# Substitutions in a minibinder against a bacterial antibiotic biosynthesis monooxygenase

A loop proline sits at the centre of the site that an 85-residue minibinder is modelled to occupy on a bacterial antibiotic biosynthesis monooxygenase. All structures and binding outcomes here are computed predictions, not measurements.

Target sequence: MHSSQTGTQPVTVVITCTIQPDKLELARRELRAVIRQVMALEPACLGIRVHEDARAPNRWLIVEQWASEAAFTGPHMQQPHMQAFMQTAQTFLDGQADFGFWHETLAT

Starting binder: GRLERLVRAFARSLERVESSPEPSLEDVLRLLRDARAAAKEYAALGISSEEFQEQLALKARLSSEYYRRHPEDEPLAIEYYEANQ

That proline, target Pro43, meets Leu32, Ala35, Arg36 and Lys59 of the starting binder, while binder helix 4 lies along the target helix spanning Arg36 to Leu41. Each candidate makes one substitution in the current lead, the best design so far, and is compared with it.

## 1. Candidate E74I

Binder Glu74, in helix 4, rests against target Leu41. The E74I change seems to help predicted binding greatly and is carried forward. Ile74 only grazes target Gln37 and Leu41, while binder Ser64 gains a hydrogen bond to target Gln79. Removing a charge beside a leucine may matter more than direct packing.

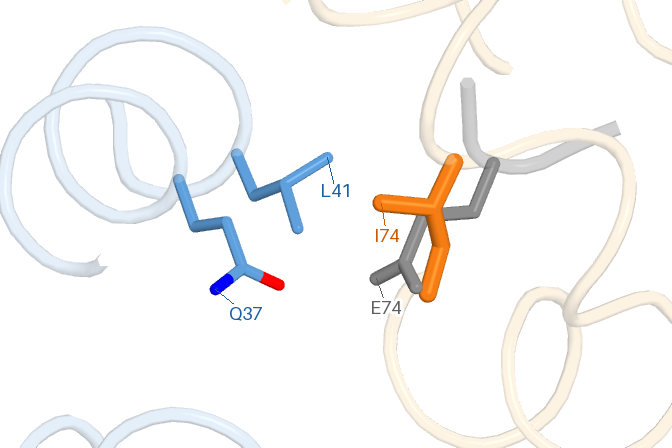
E74I beside target Gln37 and Leu41, with the old side chain gray, the new one orange and target residues blue. Only one of the repeated predictions is pictured each time, with dashes for its possible hydrogen bonds; the text counts only contacts that most of the models share.

## 2. Candidate L31A

Binder Leu31, in helix 2, has no persistent target contact. All told, the L31A variant is predicted to bind more strongly and becomes the current lead. Ala31 makes no contact either, but binder Arg36 shifts its hydrogen bonding from the backbone of target Ala40 to that of Glu42 and Cys45. The benefit is probably indirect.

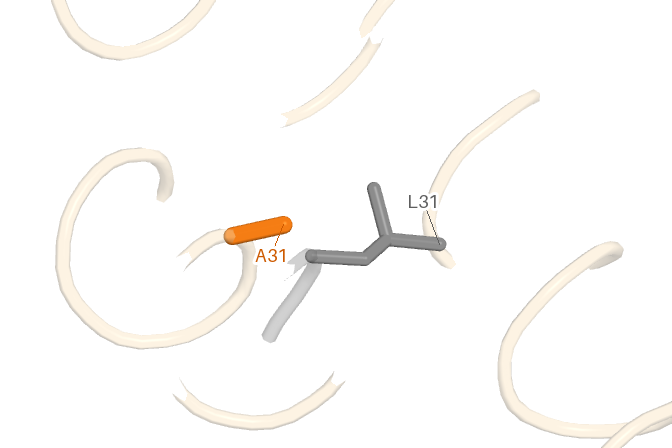
L31A, with no target residue near enough to draw.

## 3. Candidate I74R

Binder Ile74 lightly brushes target Gln37 and Leu41. If the binder is edited by I74R, it is expected to bind far less strongly. Arg74 hydrogen-bonds to target His81, but binder Leu56 leaves target Pro43 and Ala44. A long, charged side chain appears to suit this position poorly, even with a polar partner.

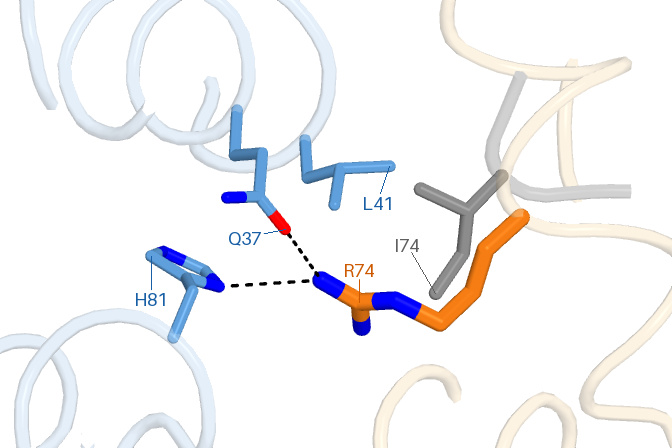
I74R with target Gln37, Leu41 and His81.

## 4. Candidate A38E

Binder Ala38, in helix 2, makes no lasting contact with the target. With A38E in place, predicted binding falls sharply. Glu38 finds no target partner, and binder Tyr42 and Ile47 lose their packing against target His2. The larger, charged residue may disturb how the helix sits.

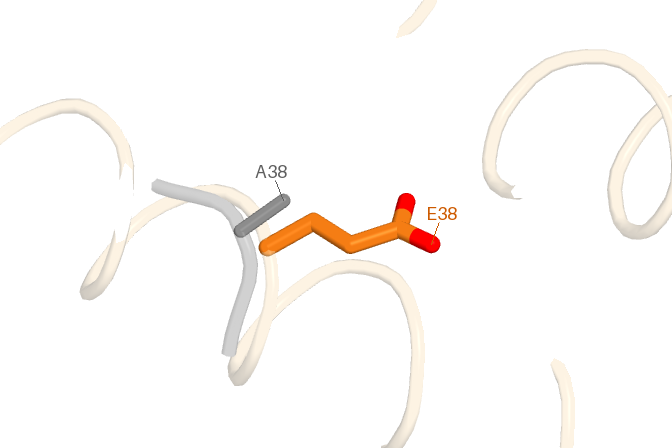
A38E, with no target residue in drawing range.

## 5. Candidate I78S

Binder Ile78, in helix 4, packs against target Arg36 and Ala40. The I78S substitution greatly reduces predicted affinity. Ser78 still touches target Arg36 and hydrogen-bonds to its backbone, but no longer reaches Ala40. A small hydroxyl group probably cannot replace nonpolar cover over this helix.

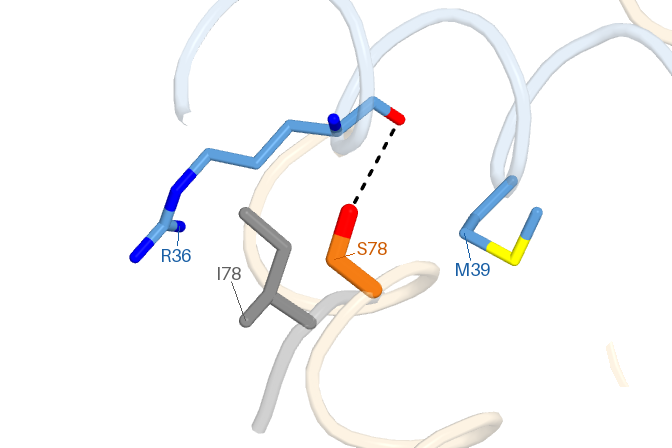
I78S with target Arg36 and Met39, the old binder overlaid on the new pose.

## 6. Candidate Q53H

Binder Gln53, in helix 3, lies against target Thr8 and hydrogen-bonds to Ser68 and the backbones of Thr8 and Ala67. Q53H is flagged as probably looser than the current lead in the prediction. His53 keeps the bonds to Thr8 and Ser68 but not Ala67, suggesting that a rigid ring cannot match the reach of the flexible amide.

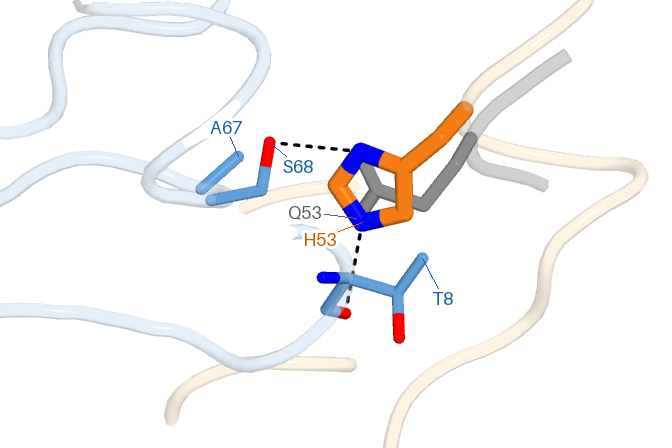
Q53H with target Thr8, Ala67 and Ser68.

## 7. Candidate Q53M

Methionine replaces the same binder Gln53, which bridges target Thr8, Ala67 and Ser68. The Q53M change seems to hurt predicted binding badly. Met53 touches the same residues but hydrogen-bonds to none. The penalty exceeds that for histidine, which points to polar bonding as this position's main contribution.

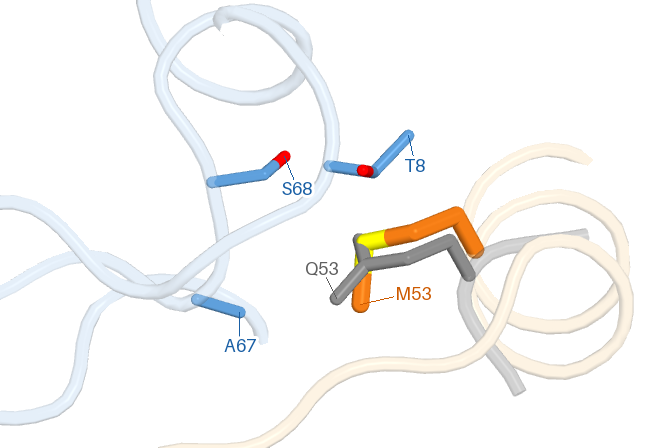
Q53M with target Thr8, Ala67 and Ser68.

## 8. Candidate Y42F

Binder Tyr42, in helix 2, leans on target His2. Overall, the Y42F variant is predicted to bind more weakly. Phe42 retains that contact, but binder Ser48 and Ser49 lose hydrogen bonds to the backbone of target Ser3 and Met1. The missing hydroxyl has no modelled bond to the target, so its role may be indirect.

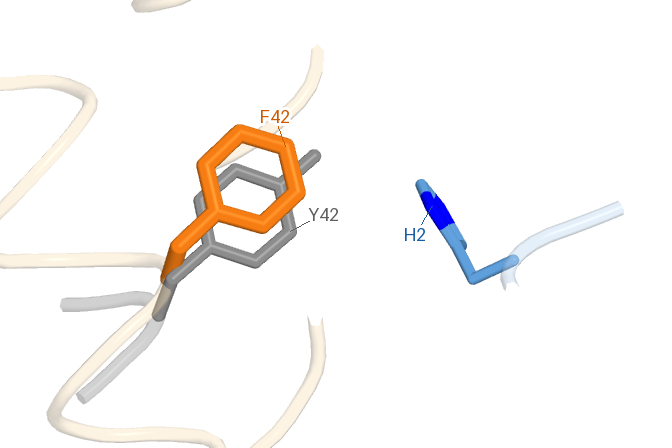
Y42F next to target His2.

## 9. Candidate A43G

Binder Ala43, in helix 2, sits against target Pro10. If edited by A43G, the binder is expected to bind much less strongly. Gly43 merely skims target Pro10 and Leu46. Losing the methyl group probably costs both close nonpolar packing and helix stability.

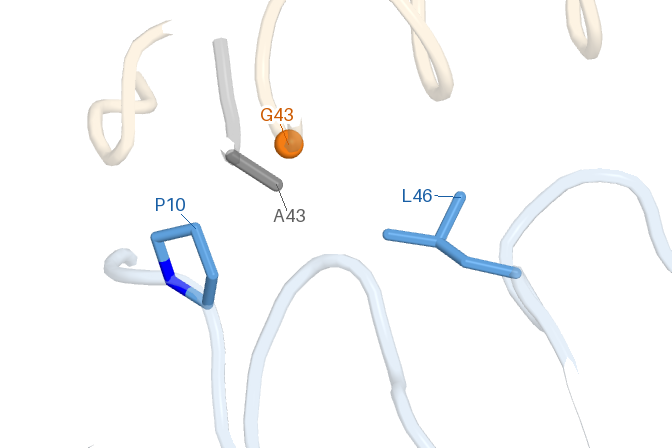
A43G with target Pro10 and Leu46.

## 10. Candidate L56F

Binder Leu56, in helix 3, covers target Pro43 and Ala44. With L56F in place, computed binding falls steeply. Phe56 also reaches target Ala67, but binder Ala35 loses target Pro43, and binder Tyr42 and Ile47 lose target His2. The ring may be too bulky to fit without displacing other parts of the interface.

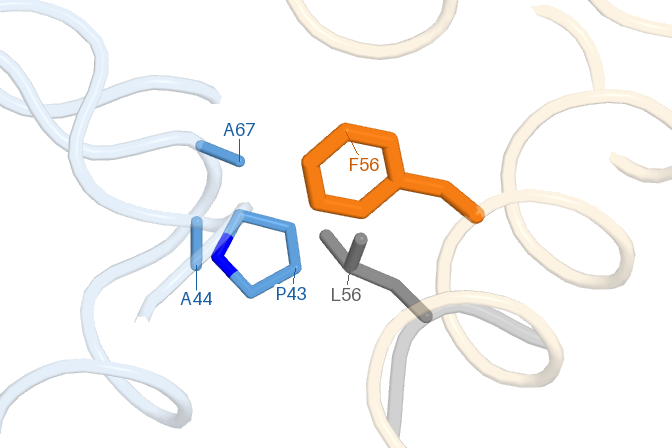
L56F with target Pro43, Ala44 and Ala67.

## 11. Candidate I74M

Binder Ile74 makes only glancing contact with target Gln37 and Leu41. The I74M substitution reduces modelled affinity by a large margin. Met74 packs against Leu41, but binder Ile78 loses target Arg36. Because glutamate, arginine and methionine all trail isoleucine, its compact, branched shape probably matters beyond its lack of charge.

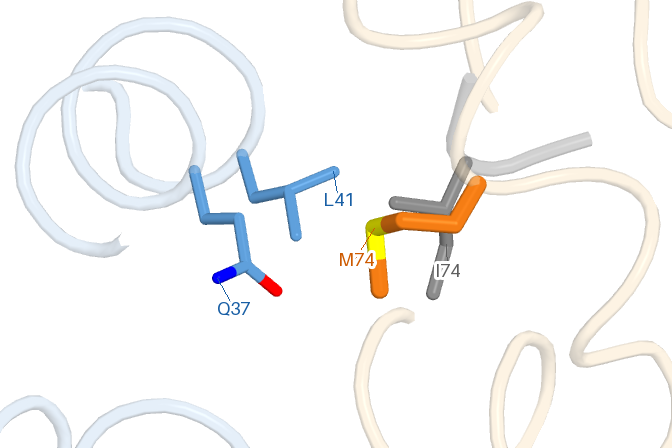
I74M with target Gln37 and Leu41.

## 12. Candidate L32A

Binder Leu32, in helix 2, contacts target Leu41 and Pro43. L32A is flagged as probably tighter than the current lead in the prediction, and is carried forward. Ala32 only just reaches Pro43, while binder Arg36 settles against that proline and binder Ala60 meets target Pro75. A smaller side chain may let the surrounding helices seat better.

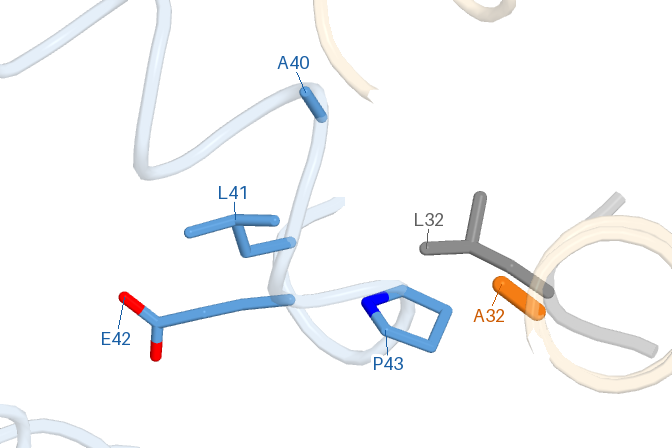
L32A with target Ala40, Leu41, Glu42 and Pro43.

## 13. Candidate I78V

In the new lead, binder Ile78 still rests on target Arg36 and Ala40. The I78V change seems to do essentially nothing to predicted binding, so isoleucine stays. Val78 preserves those contacts, suggesting that a shorter branched hydrocarbon supplies the cover that serine cannot.

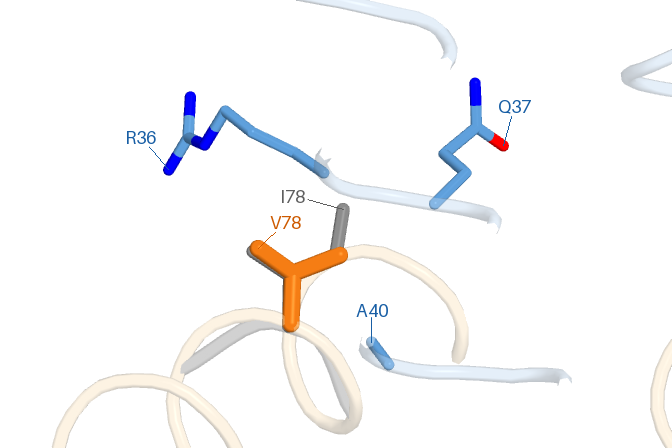
I78V with target Arg36, Gln37 and Ala40.

## 14. Candidate E50P

Binder Glu50, in helix 3, grazes target Gln5. All told, the E50P variant is predicted to bind about as strongly and is not adopted. Pro50 brushes target Ser3 instead. Proline is probably tolerated because the position is peripheral and near the start of the helix.

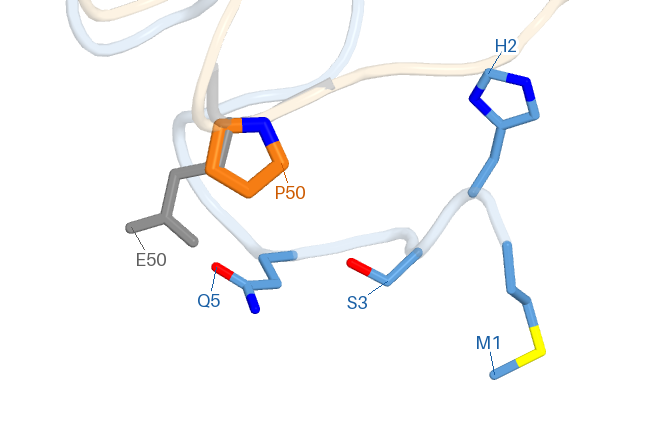
E50P with target Met1, His2, Ser3 and Gln5.

## 15. Candidate I47F

Binder Ile47, in a loop, lightly touches target Pro10. If edited by I47F, the binder is expected to bind about equally well, and the current lead stands. Phe47 skims target Gln9 and Pro10, while binder Ser48 loses its packing against target Thr8. The ring apparently buries too little surface to help.

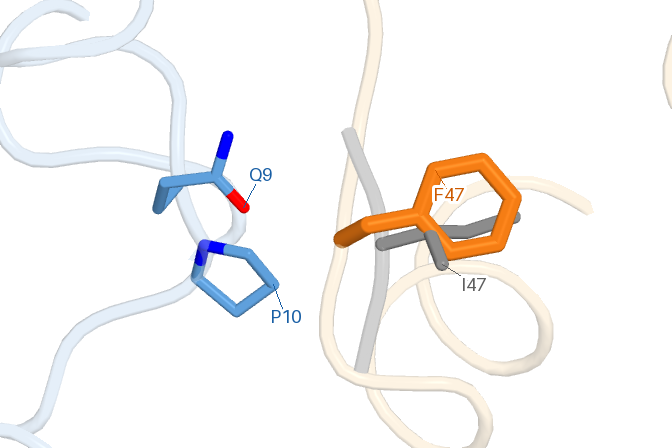
I47F with target Gln9 and Pro10.

## 16. Candidate A35I

Binder Ala35, in helix 2, lies directly against target Pro43. With A35I in place, predicted binding falls. Ile35 keeps that contact and others form elsewhere, so the contacts do not explain the loss. Crowding at the proline is one possibility.

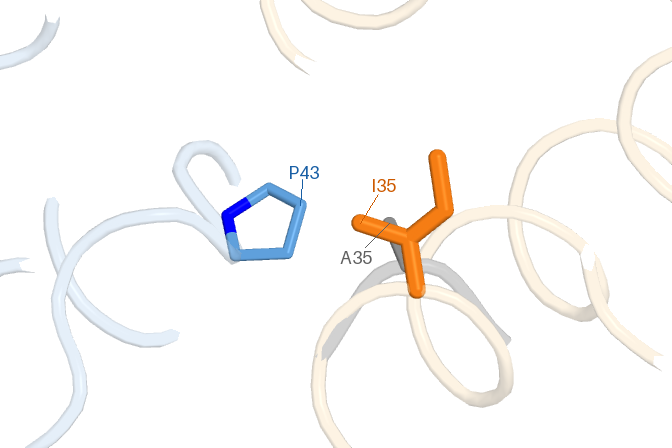
A35I next to target Pro43.

## 17. Candidate A32W

Binder Ala32 makes marginal contact with target Pro43. The A32W substitution reduces predicted affinity. Trp32 spreads over target Ala40, Leu41 and Pro43 and hydrogen-bonds to the backbones of Met39 and Ala40. However, binder Arg36 loses its bond to Met39 and binder Ile74 loses Leu41. Like leucine, tryptophan may make its contacts at other residues' expense.

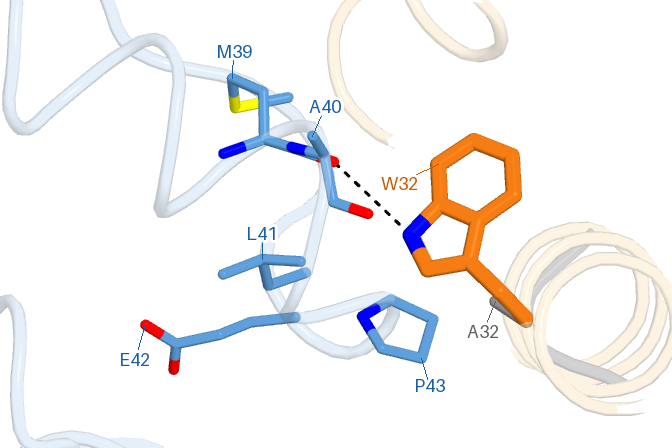
A32W with target Met39 through Pro43.

## 18. Candidate E51Q

Binder Glu51, in helix 3, just reaches target Met1. E51Q is flagged as probably indistinguishable from the current lead in predicted binding and is not kept. Gln51 has no persistent target contact, so the charge here appears to matter little.

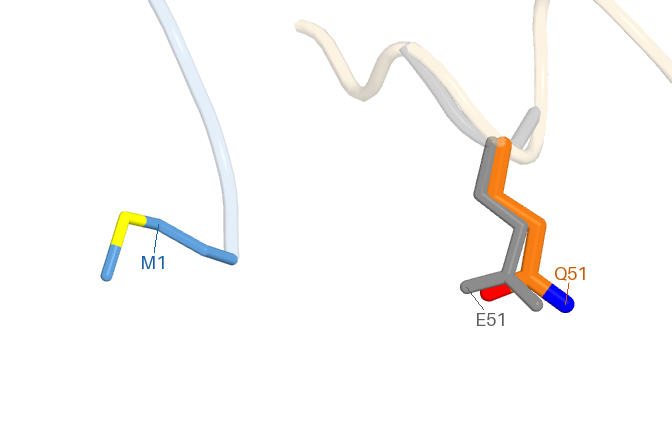
E51Q near target Met1.

## The best design and what the predictions favor

The best design is candidate 12, which combines E74I, L31A and L32A. It is predicted to bind far better than the starting binder, with a confidently modelled interface.

Final binder: GRLERLVRAFARSLERVESSPEPSLEDVLRAARDARAAAKEYAALGISSEEFQEQLALKARLSSEYYRRHPEDIPLAIEYYEANQ

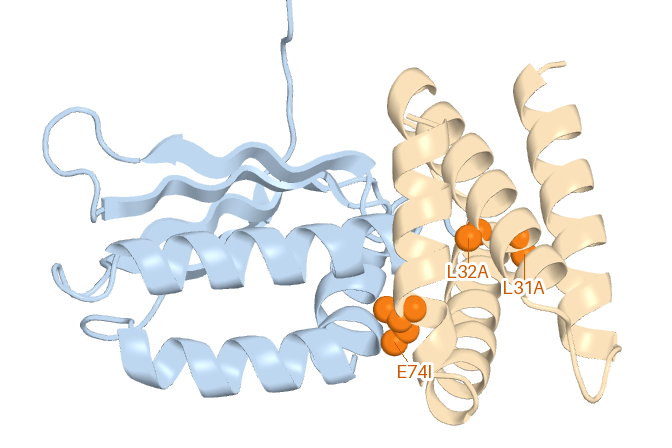
The final complex, with the target pale blue, the binder pale orange and the side chains changed by E74I, L31A and L32A as orange spheres.

Around target Pro43, the predictions favor small binder side chains: alanine at 32 and 35, and also at the non-contacting position 31. Binder Arg36 lies against the proline and hydrogen-bonds to the backbone of target Met39. At binder position 56, leucine is preferred to phenylalanine.

Along the target helix, they favor branched nonpolar binder residues: isoleucine at 74 against target Leu41, and isoleucine or valine at 78 against target Arg36 and Ala40. Binder Tyr81 covers target Met39 and Ala40, and binder Glu82 forms a salt bridge with target Arg36, though neither is varied here.

Toward the target's N-terminal segment, they favor binder Tyr42, the methyl group of binder Ala43 against target Pro10, and the amide of binder Gln53, which lies on target Thr8 and hydrogen-bonds to Ala67 and Ser68. Binder positions 47, 50 and 51 tolerate the substitutions tried.

In the binder, the predictions disfavor added bulk near the target proline, long or charged side chains at 74, serine at 78, glutamate at 38, glycine at 43 and loss of hydrogen bonding at 53.